Client: The target is a bacterial DUF433 domain-containing protein: MATVTEIGSLISRRPDIRGGRPCIAGTGVSVRRIAQWHNMGLIPEEIVRKFGHLSLAQVHAALAYYHANQPEIDADLEAEAQETEALEQQHRR

The starting nanobody is: EVQLVESGGGLVQPGGSLRLSCAASGFTSSDDVDSWVRQAPGKGLEWIGRIRYSGDTLYNPSLESLVTISRDNSKNTLYLQMNSLRAEDTATYYCARQEDLQGSYSIGGLDYWGQGTTVTVSS

Predicted starting complex, target first:
Amino acid sequence: MATVTEIGSLISRRPDIRGGRPCIAGTGVSVRRIAQWHNMGLIPEEIVRKFGHLSLAQVHAALAYYHANQPEIDADLEAEAQETEALEQQHRR
Amino acid sequence: EVQLVESGGGLVQPGGSLRLSCAASGFTSSDDVDSWVRQAPGKGLEWIGRIRYSGDTLYNPSLESLVTISRDNSKNTLYLQMNSLRAEDTATYYCARQEDLQGSYSIGGLDYWGQGTTVTVSS
């Protein structure tokens, strides 16, 4: 029996998962987490090994989504980094 | 919608022990990591430690000897056991949930927070 995976179905947005952020469908792994490791220099095969439960197809789909929607995802990553800095400064206070 | 509710806070004498609970509801995934964070009156947030869905833990080194984090996945609940409590442990204690970062954790990545439960340690 042959099945065809629709590539778009590998990424989903649900309001109750990660604040509605795009995620690998059926998981709690957001596109921005995949993008973060990619931006640190990991190739898709290395990213697969980090998560253990993702397929290469899922990682490639997340990267394709990232590159197709890069301003949105990059802004989200930058906002997270700024939040982290603010919280760390509050902690030192 | 993920909801986290802490309980078990209260007044305790120095040297005492206390176990806090955090009941989670809503979406849950093996990609979740749960943390305990505290905030003493007038101070910033202090990360205590985190536990993966698998039960794997990591602690703030300055607190490691005083605390134990555990979870019961069948109850969707995590726990913070605190021993040998001191006045400086007086704080509001929060549980929080973030996506597993697969290596590094920070307070800034915590997506969902409980309302907190207050622990007062006084002689």
């Amino acid at each position: 029996m042959a099945t065809v995976t629709e590539i778009g179905s590998l990424i989903s947005r649900r309001p109750d998962i990660r604040g509605g952020r795009p995620c690998i469908a059926g998981t709690g792994v957001s596109v921005r987490r995949i993008a973060q490791w990619h931006n640190m220099g990991l190739i898709p095969e290395e990213i697969v090994r980090k998560f253990g439960h993702l397929s290469l197809a899922q990682v490639h789909a997340a990267l394709a989504y990232y590159h197709a929607n890069q301003p949105e995802i990059d802004a989200d990553l930058e906002a997270e980094a700024q939040e982290t800095e603010a919280l760390e400064q509050q902690h030192r206070r | 919608e993920v909801q986290l509710v802490e309980s078990g806070g209260g007044l305790v004498q120095p040297g005492g022990s206390l176990r806090l609970s955090c009941a989670a509801s809503g979406f849950t995934s093996s990609d979740d990591v749960d943390s305990w964070v505290r905030q003493a009156p007038g101070k910033g947030l202090e990360w205590i430690g985190r536990i993966r869905y698998s039960g794997d833990t990591l602690y703030n080194p300055s607190l490691e000897s005083l605390v134990t984090i555990s979870r019961d996945n069948s109850k969707n609940t995590l726990y913070l056991q605190m021993n040998s409590l001191r006045a400086e442990d007086t704080a509001t204690y929060y549980c929080a949930r973030q996506e597993d970062l697969q290596g590094s954790y920070s307070i800034g990545g915590l997506d969902y927070w409980g309302q907190g439960t207050t622990v007062t340690v006084s002689s």

Consultant: The structures and binding effects, however plausible, are computed rather than measured.

Client: Numbering each chain sequentially, the first candidate is S29Y+S106Y. How does it fare?

Consultant: The binder's Ser29 in CDR1 and Ser106 in CDR3 only graze the target's Gly28 and Thr84, respectively. The pair is predicted to bind more weakly. No reliable pose emerges; one or both rings may be hard to accommodate. The start remains the parent sequence.

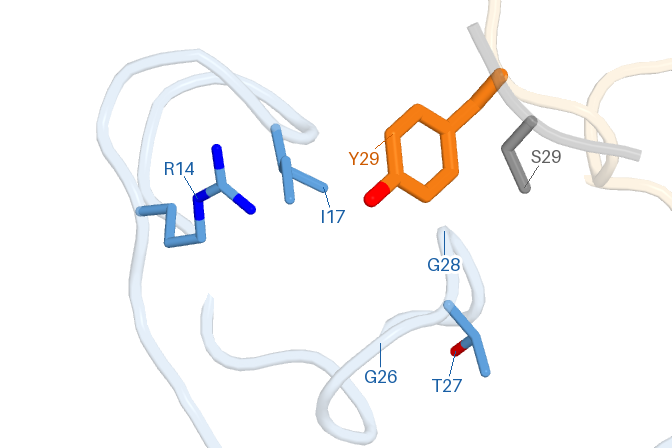
S29Y, with the old side chain gray, the new one orange, and target residues including Ile17 and Gly28 blue. Dashes in these pictures mark polar contacts in a single prediction; the discussion ignores those that don't recur across predictions.

Client: What about S106R alone, at that serine beside the target's Thr84?

Consultant: It is predicted to bind more tightly and becomes the parent sequence. Arg106 rests against the target's Glu88, so reach and opposite charge may help, though no salt bridge appears. The binder's Phe27 also gains contact with target Asp16, and framework contacts rearrange around target Gln90 and His91.

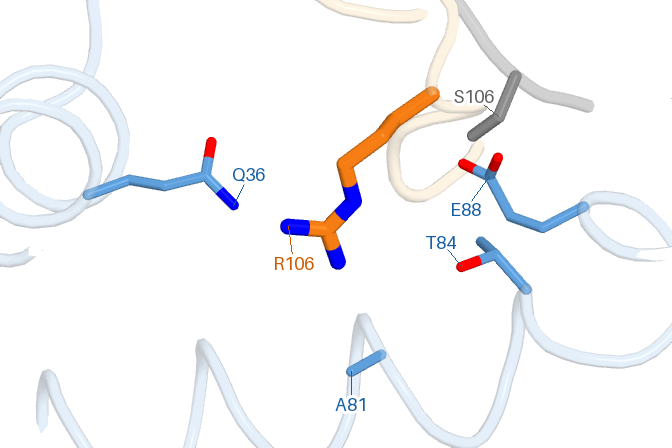
S106R near the target's Thr84 and Glu88.

Client: What does E99L do?

Consultant: Glu99 in CDR3 lies against the target's Arg18 and Val29, hydrogen-bonds to Ser30 and forms a salt bridge with Arg33. With leucine, the nanobody is predicted to bind far more weakly, and its placement is uncertain. A hydrocarbon side chain probably cannot satisfy this polar, positively charged patch.

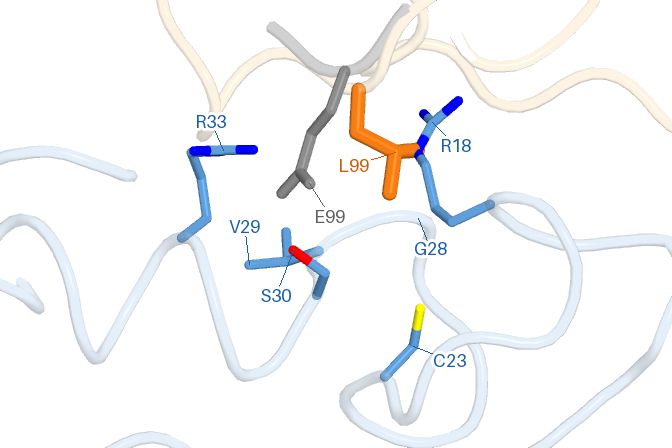
E99L laid onto the parent's pose, by the target's Arg18, Ser30 and Arg33.

Client: And L101F+G108R?

Consultant: In CDR3, Leu101 leans on the target's helical Arg33, while Gly108 skims its Glu80 and Thr84. This candidate is predicted to bind far more weakly. Added bulk could be responsible, but there is no dependable pose, and neither swap is isolated.

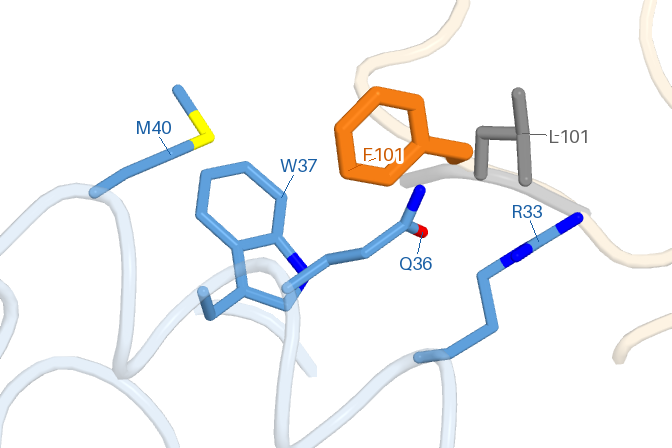
L101F near the target's Arg33, Gln36 and Trp37.

Client: How does Q102G+G108T compare?

Consultant: Gln102 in CDR3 rests against the target's Lys50 and Phe51, and Gly108 has no side chain to offer the target's Glu80. The pair is predicted to bind more tightly, so both swaps join Arg106 in the parent sequence. The pose shifts: Thr108 packs against and hydrogen-bonds to Glu80, while Gly102 keeps only faint contact. Threonine may fill a gap and glycine may free the loop, but their contributions cannot be separated.

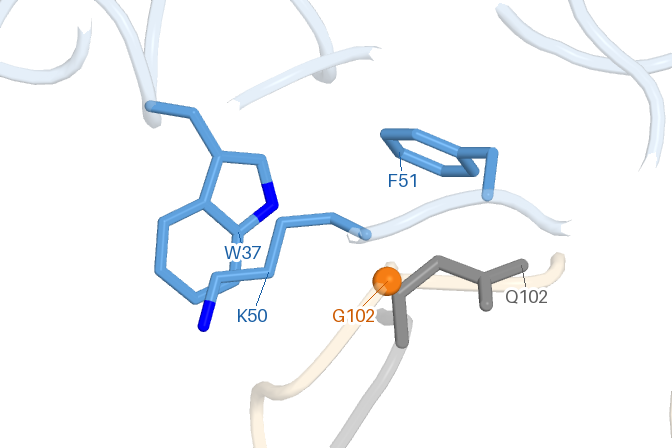
Q102G beside the target's Trp37, Lys50 and Phe51.

Client: What happens with D32Q+S104I?

Consultant: Asp32 in CDR1 forms a salt bridge with the target's Arg18, and Ser104 in CDR3 brushes its Trp37. Together the swaps give a nanobody predicted to bind far more weakly. It has no trustworthy pose. Losing the charge is a plausible cause, although isoleucine may contribute.

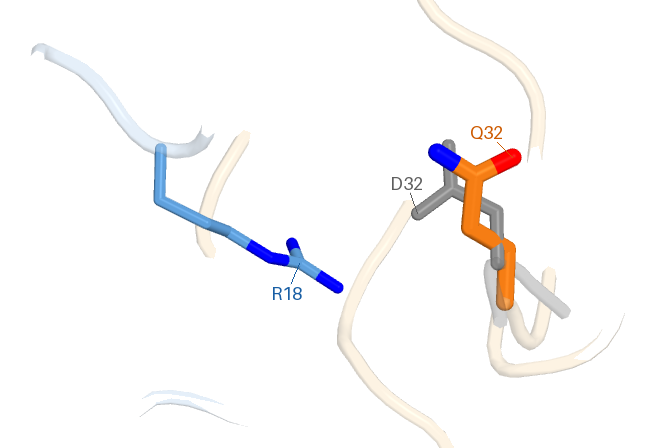
D32Q beside the target's Arg18.

Client: Suppose the swap is E99D?

Consultant: Glu99 now forms salt bridges with the target's Arg18 and Arg33 and hydrogen-bonds to Ser30. The aspartate version is predicted to bind far more weakly and cannot be placed reliably. Aspartate keeps the charge but is one carbon shorter, which suggests that reach matters too.

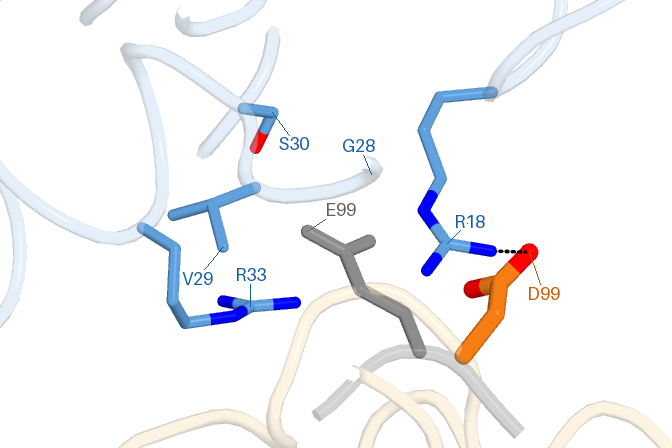
E99D among the target's Arg18, Ser30 and Arg33.

Client: What of L101F+R106S?

Consultant: Leu101 contacts the target's Arg33 and hydrogen-bonds through its backbone to Trp37; Arg106 now lies against target Thr84. The prediction is that this pair binds far more weakly. Without a settled pose, the contacts offer no explanation, though Phe101 also appears in an earlier losing candidate.

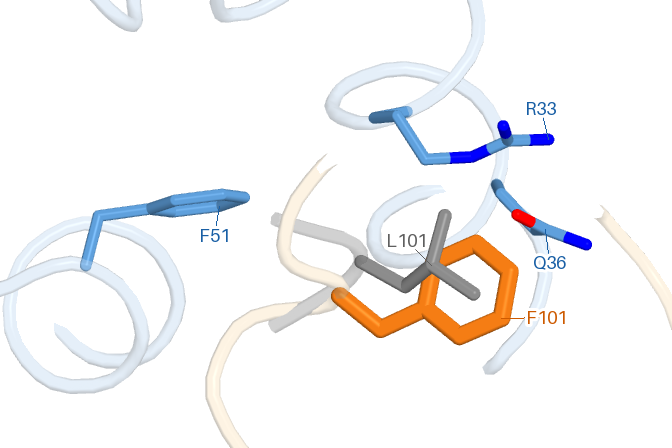
L101F near the target's Arg33, Gln36 and Phe51.

Client: And D31Y+G102R?

Consultant: Asp31 in CDR1 nestles against the target's loop from Thr27 to Val29, hydrogen-bonding to the Gly28 backbone and to His53. Gly102 lightly meets the target's Trp37, Lys50 and Phe51. This candidate is predicted to bind far more weakly, with no clear pose. Tyrosine may disrupt those hydrogen bonds, or arginine may sit poorly beside the positive Lys50.

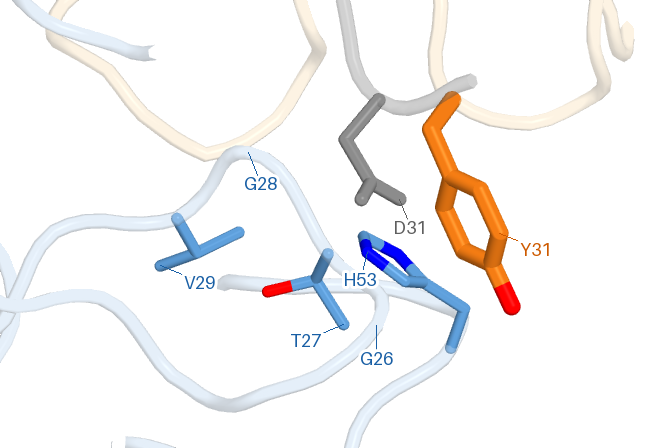
D31Y laid onto the parent's pose, near the target's Gly28, Val29 and His53.

Client: Where does E99S+I107S land?

Consultant: Glu99 engages the target's Arg18, Ser30 and Arg33, while Ile107 in CDR3 meets its Glu88 through packing and a backbone hydrogen bond. The double serine is predicted to bind far more weakly, and its position is unresolved. Serine lacks glutamate's charge and length, which fits the other swaps at 99, but lost packing at 107 could also matter.

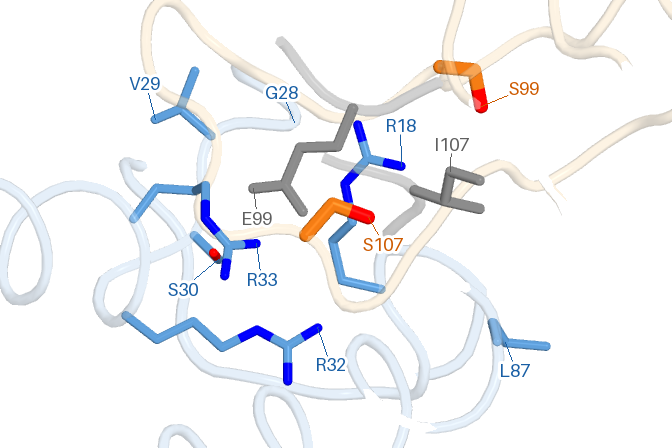
E99S+I107S laid onto the parent's pose, with the target's Arg18, Arg33 and Leu87.

Client: How about L101F+I107V?

Consultant: Leu101 sits against the target's Arg33, and Ile107 against its Glu88. With both replaced, the nanobody is predicted to bind far more weakly. No convincing pose appears. Phenylalanine has now fared badly with three different partners, making it the likelier cause.

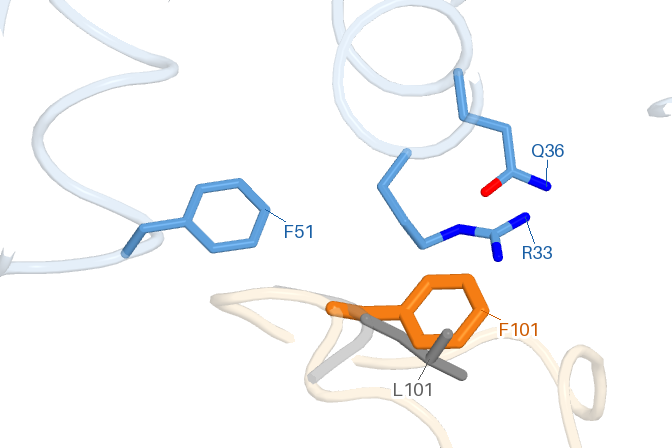
L101F with the target's Arg33, Gln36 and Phe51.

Client: What does L101Y+D111P give?

Consultant: Besides Leu101 at the target's Arg33, this replaces Asp111 in CDR3, a salt-bridge partner of target Arg18. It is predicted to bind more weakly. Tyr101 keeps leucine's contacts, reaches target Gln36 and hydrogen-bonds to Glu80, so a ring can fit here. However, the binder's Thr108 loses its hydrogen bond to Glu80, and Pro111 makes no lasting contact. The lost bridge or proline's rigid backbone may outweigh the gains.

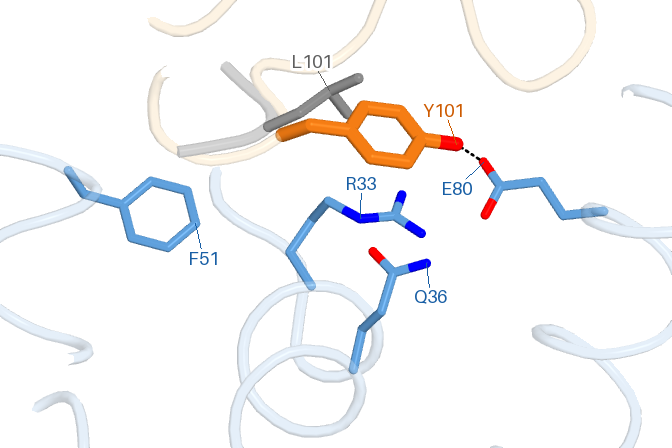
L101Y near the target's Arg33, Gln36 and Glu80.

Client: And S29K+L101D?

Consultant: Ser29 just reaches the target's Arg18 and Gly28, and Leu101 lies along its Arg33. This pair is predicted to bind far more weakly. In a shifted pose, Lys29 finds no steady partner, and Asp101 keeps the backbone bond to target Trp37 but loses the Arg33 packing. That hints that a nonpolar surface suits position 101 better than an opposite charge, though lysine may share the blame.

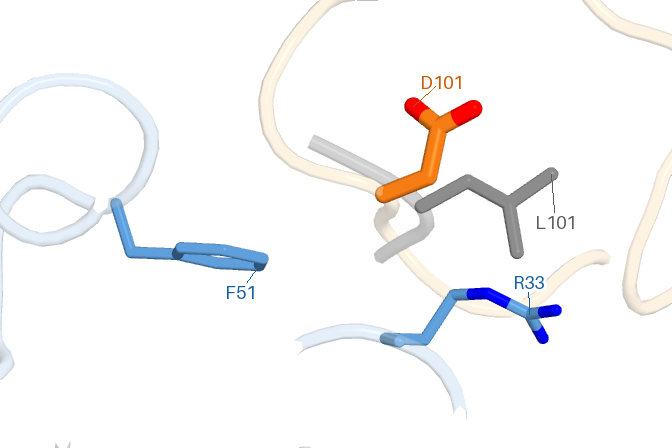
L101D beside the target's Arg33 and Phe51.

Client: What comes of R106S+I107V?

Consultant: Arg106 touches the target's Thr84, and Ile107 its Glu88, on the same helix. The candidate is predicted to bind more tightly and becomes the parent sequence. Ser106 makes only glancing contact, while Val107 fits against target Leu87 and Glu88, and the binder's framework Leu45 also reaches Leu87. Smaller side chains may let that helix settle better, although hydrogen bonds are lost elsewhere, including Thr108's to target Glu80. Arginine's earlier benefit may depend on its neighbors. Each of these swaps also appears in a losing pair with L101F, which adds to the suspicion of phenylalanine.

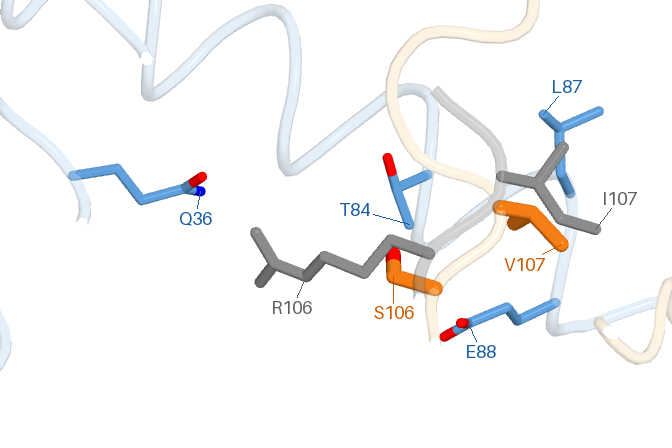
R106S+I107V near the target's Thr84, Leu87 and Glu88.

Client: How does R52W+G102N do?

Consultant: Arg52 in CDR2 hydrogen-bonds to the backbone of the target's Lys50, a residue that Gly102 grazes. The result is predicted to bind far more weakly and lacks a reliable pose. Losing that bond or glycine's flexibility could explain it.

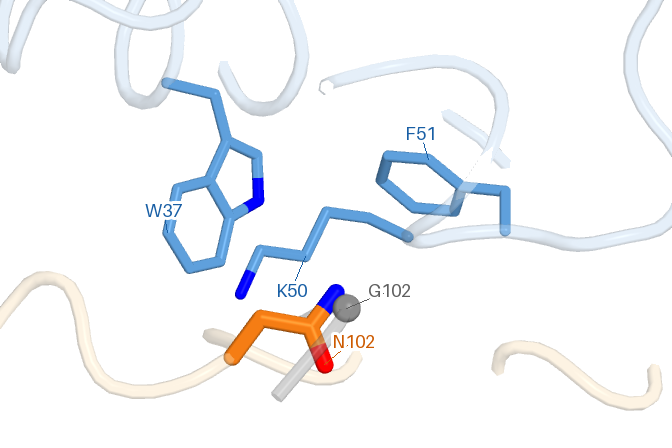
G102N beside the target's Trp37, Lys50 and Phe51.

Client: And D32G, at the aspartate paired with the target's Arg18?

Consultant: With this swap alone, the nanobody is predicted to bind far more weakly. Its placement is uncertain, but glycine, like glutamine earlier, removes the negative charge, so the salt bridge probably matters.

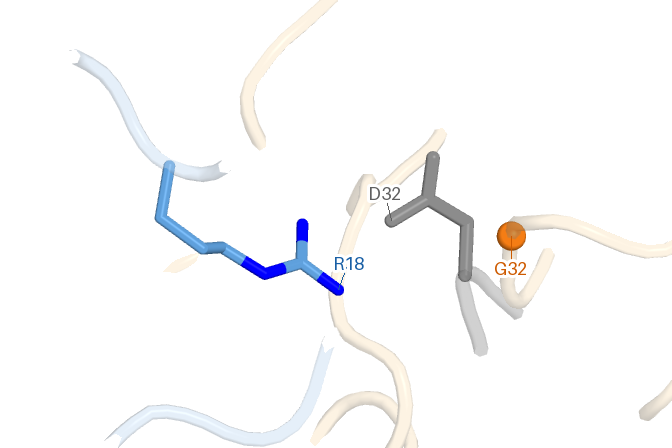
D32G laid onto the parent's pose, beside the target's Arg18.

Client: Which candidate ranks best overall?

Consultant: The one carrying Q102G+I107V+G108T, with position 106 back to serine: EVQLVESGGGLVQPGGSLRLSCAASGFTSSDDVDSWVRQAPGKGLEWIGRIRYSGDTLYNPSLESLVTISRDNSKNTLYLQMNSLRAEDTATYYCARQEDLGGSYSVTGLDYWGQGTTVTVSS

It is predicted to bind far more tightly than the start, with moderate confidence in the modelled interface.

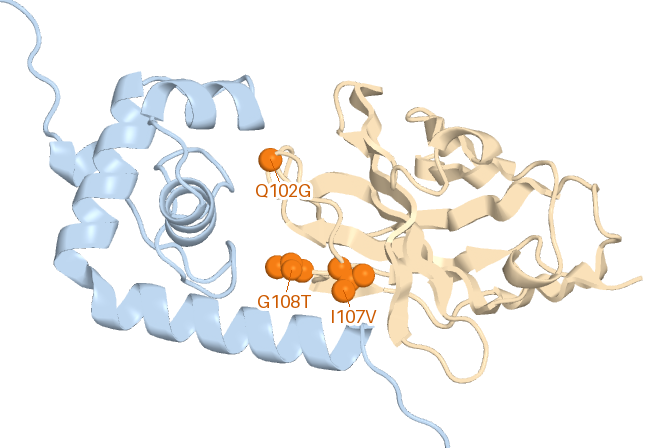
The final complex, with the target pale blue, the binder pale orange and side chains that differ from the start as orange spheres.

Client: What does this target want from a binder?

Consultant: The predictions favor acidic side chains facing its arginines. In the best design, the binder's Glu99 forms salt bridges with target Arg18, Arg32 and Arg33, while the binder's Asp32 and Asp111 also pair with Arg18. Single swaps support Glu99 and Asp32 most directly. Evidence from paired swaps favors keeping Asp111, Asp31 against the target's Gly28 loop, Arg52 at its Lys50 backbone, and Leu101 against its Arg33.

Elsewhere in CDR3, the favored combination is compact: Gly102, Ser106, a nonpolar Val107 against target Leu87 and Glu88, and a polar Thr108 that rests on target Glu80 and hydrogen-bonds to Thr84. The predictions argue against shortening or neutralizing Glu99 and removing Asp32's charge, and, less certainly, against an aromatic or acidic residue at 101.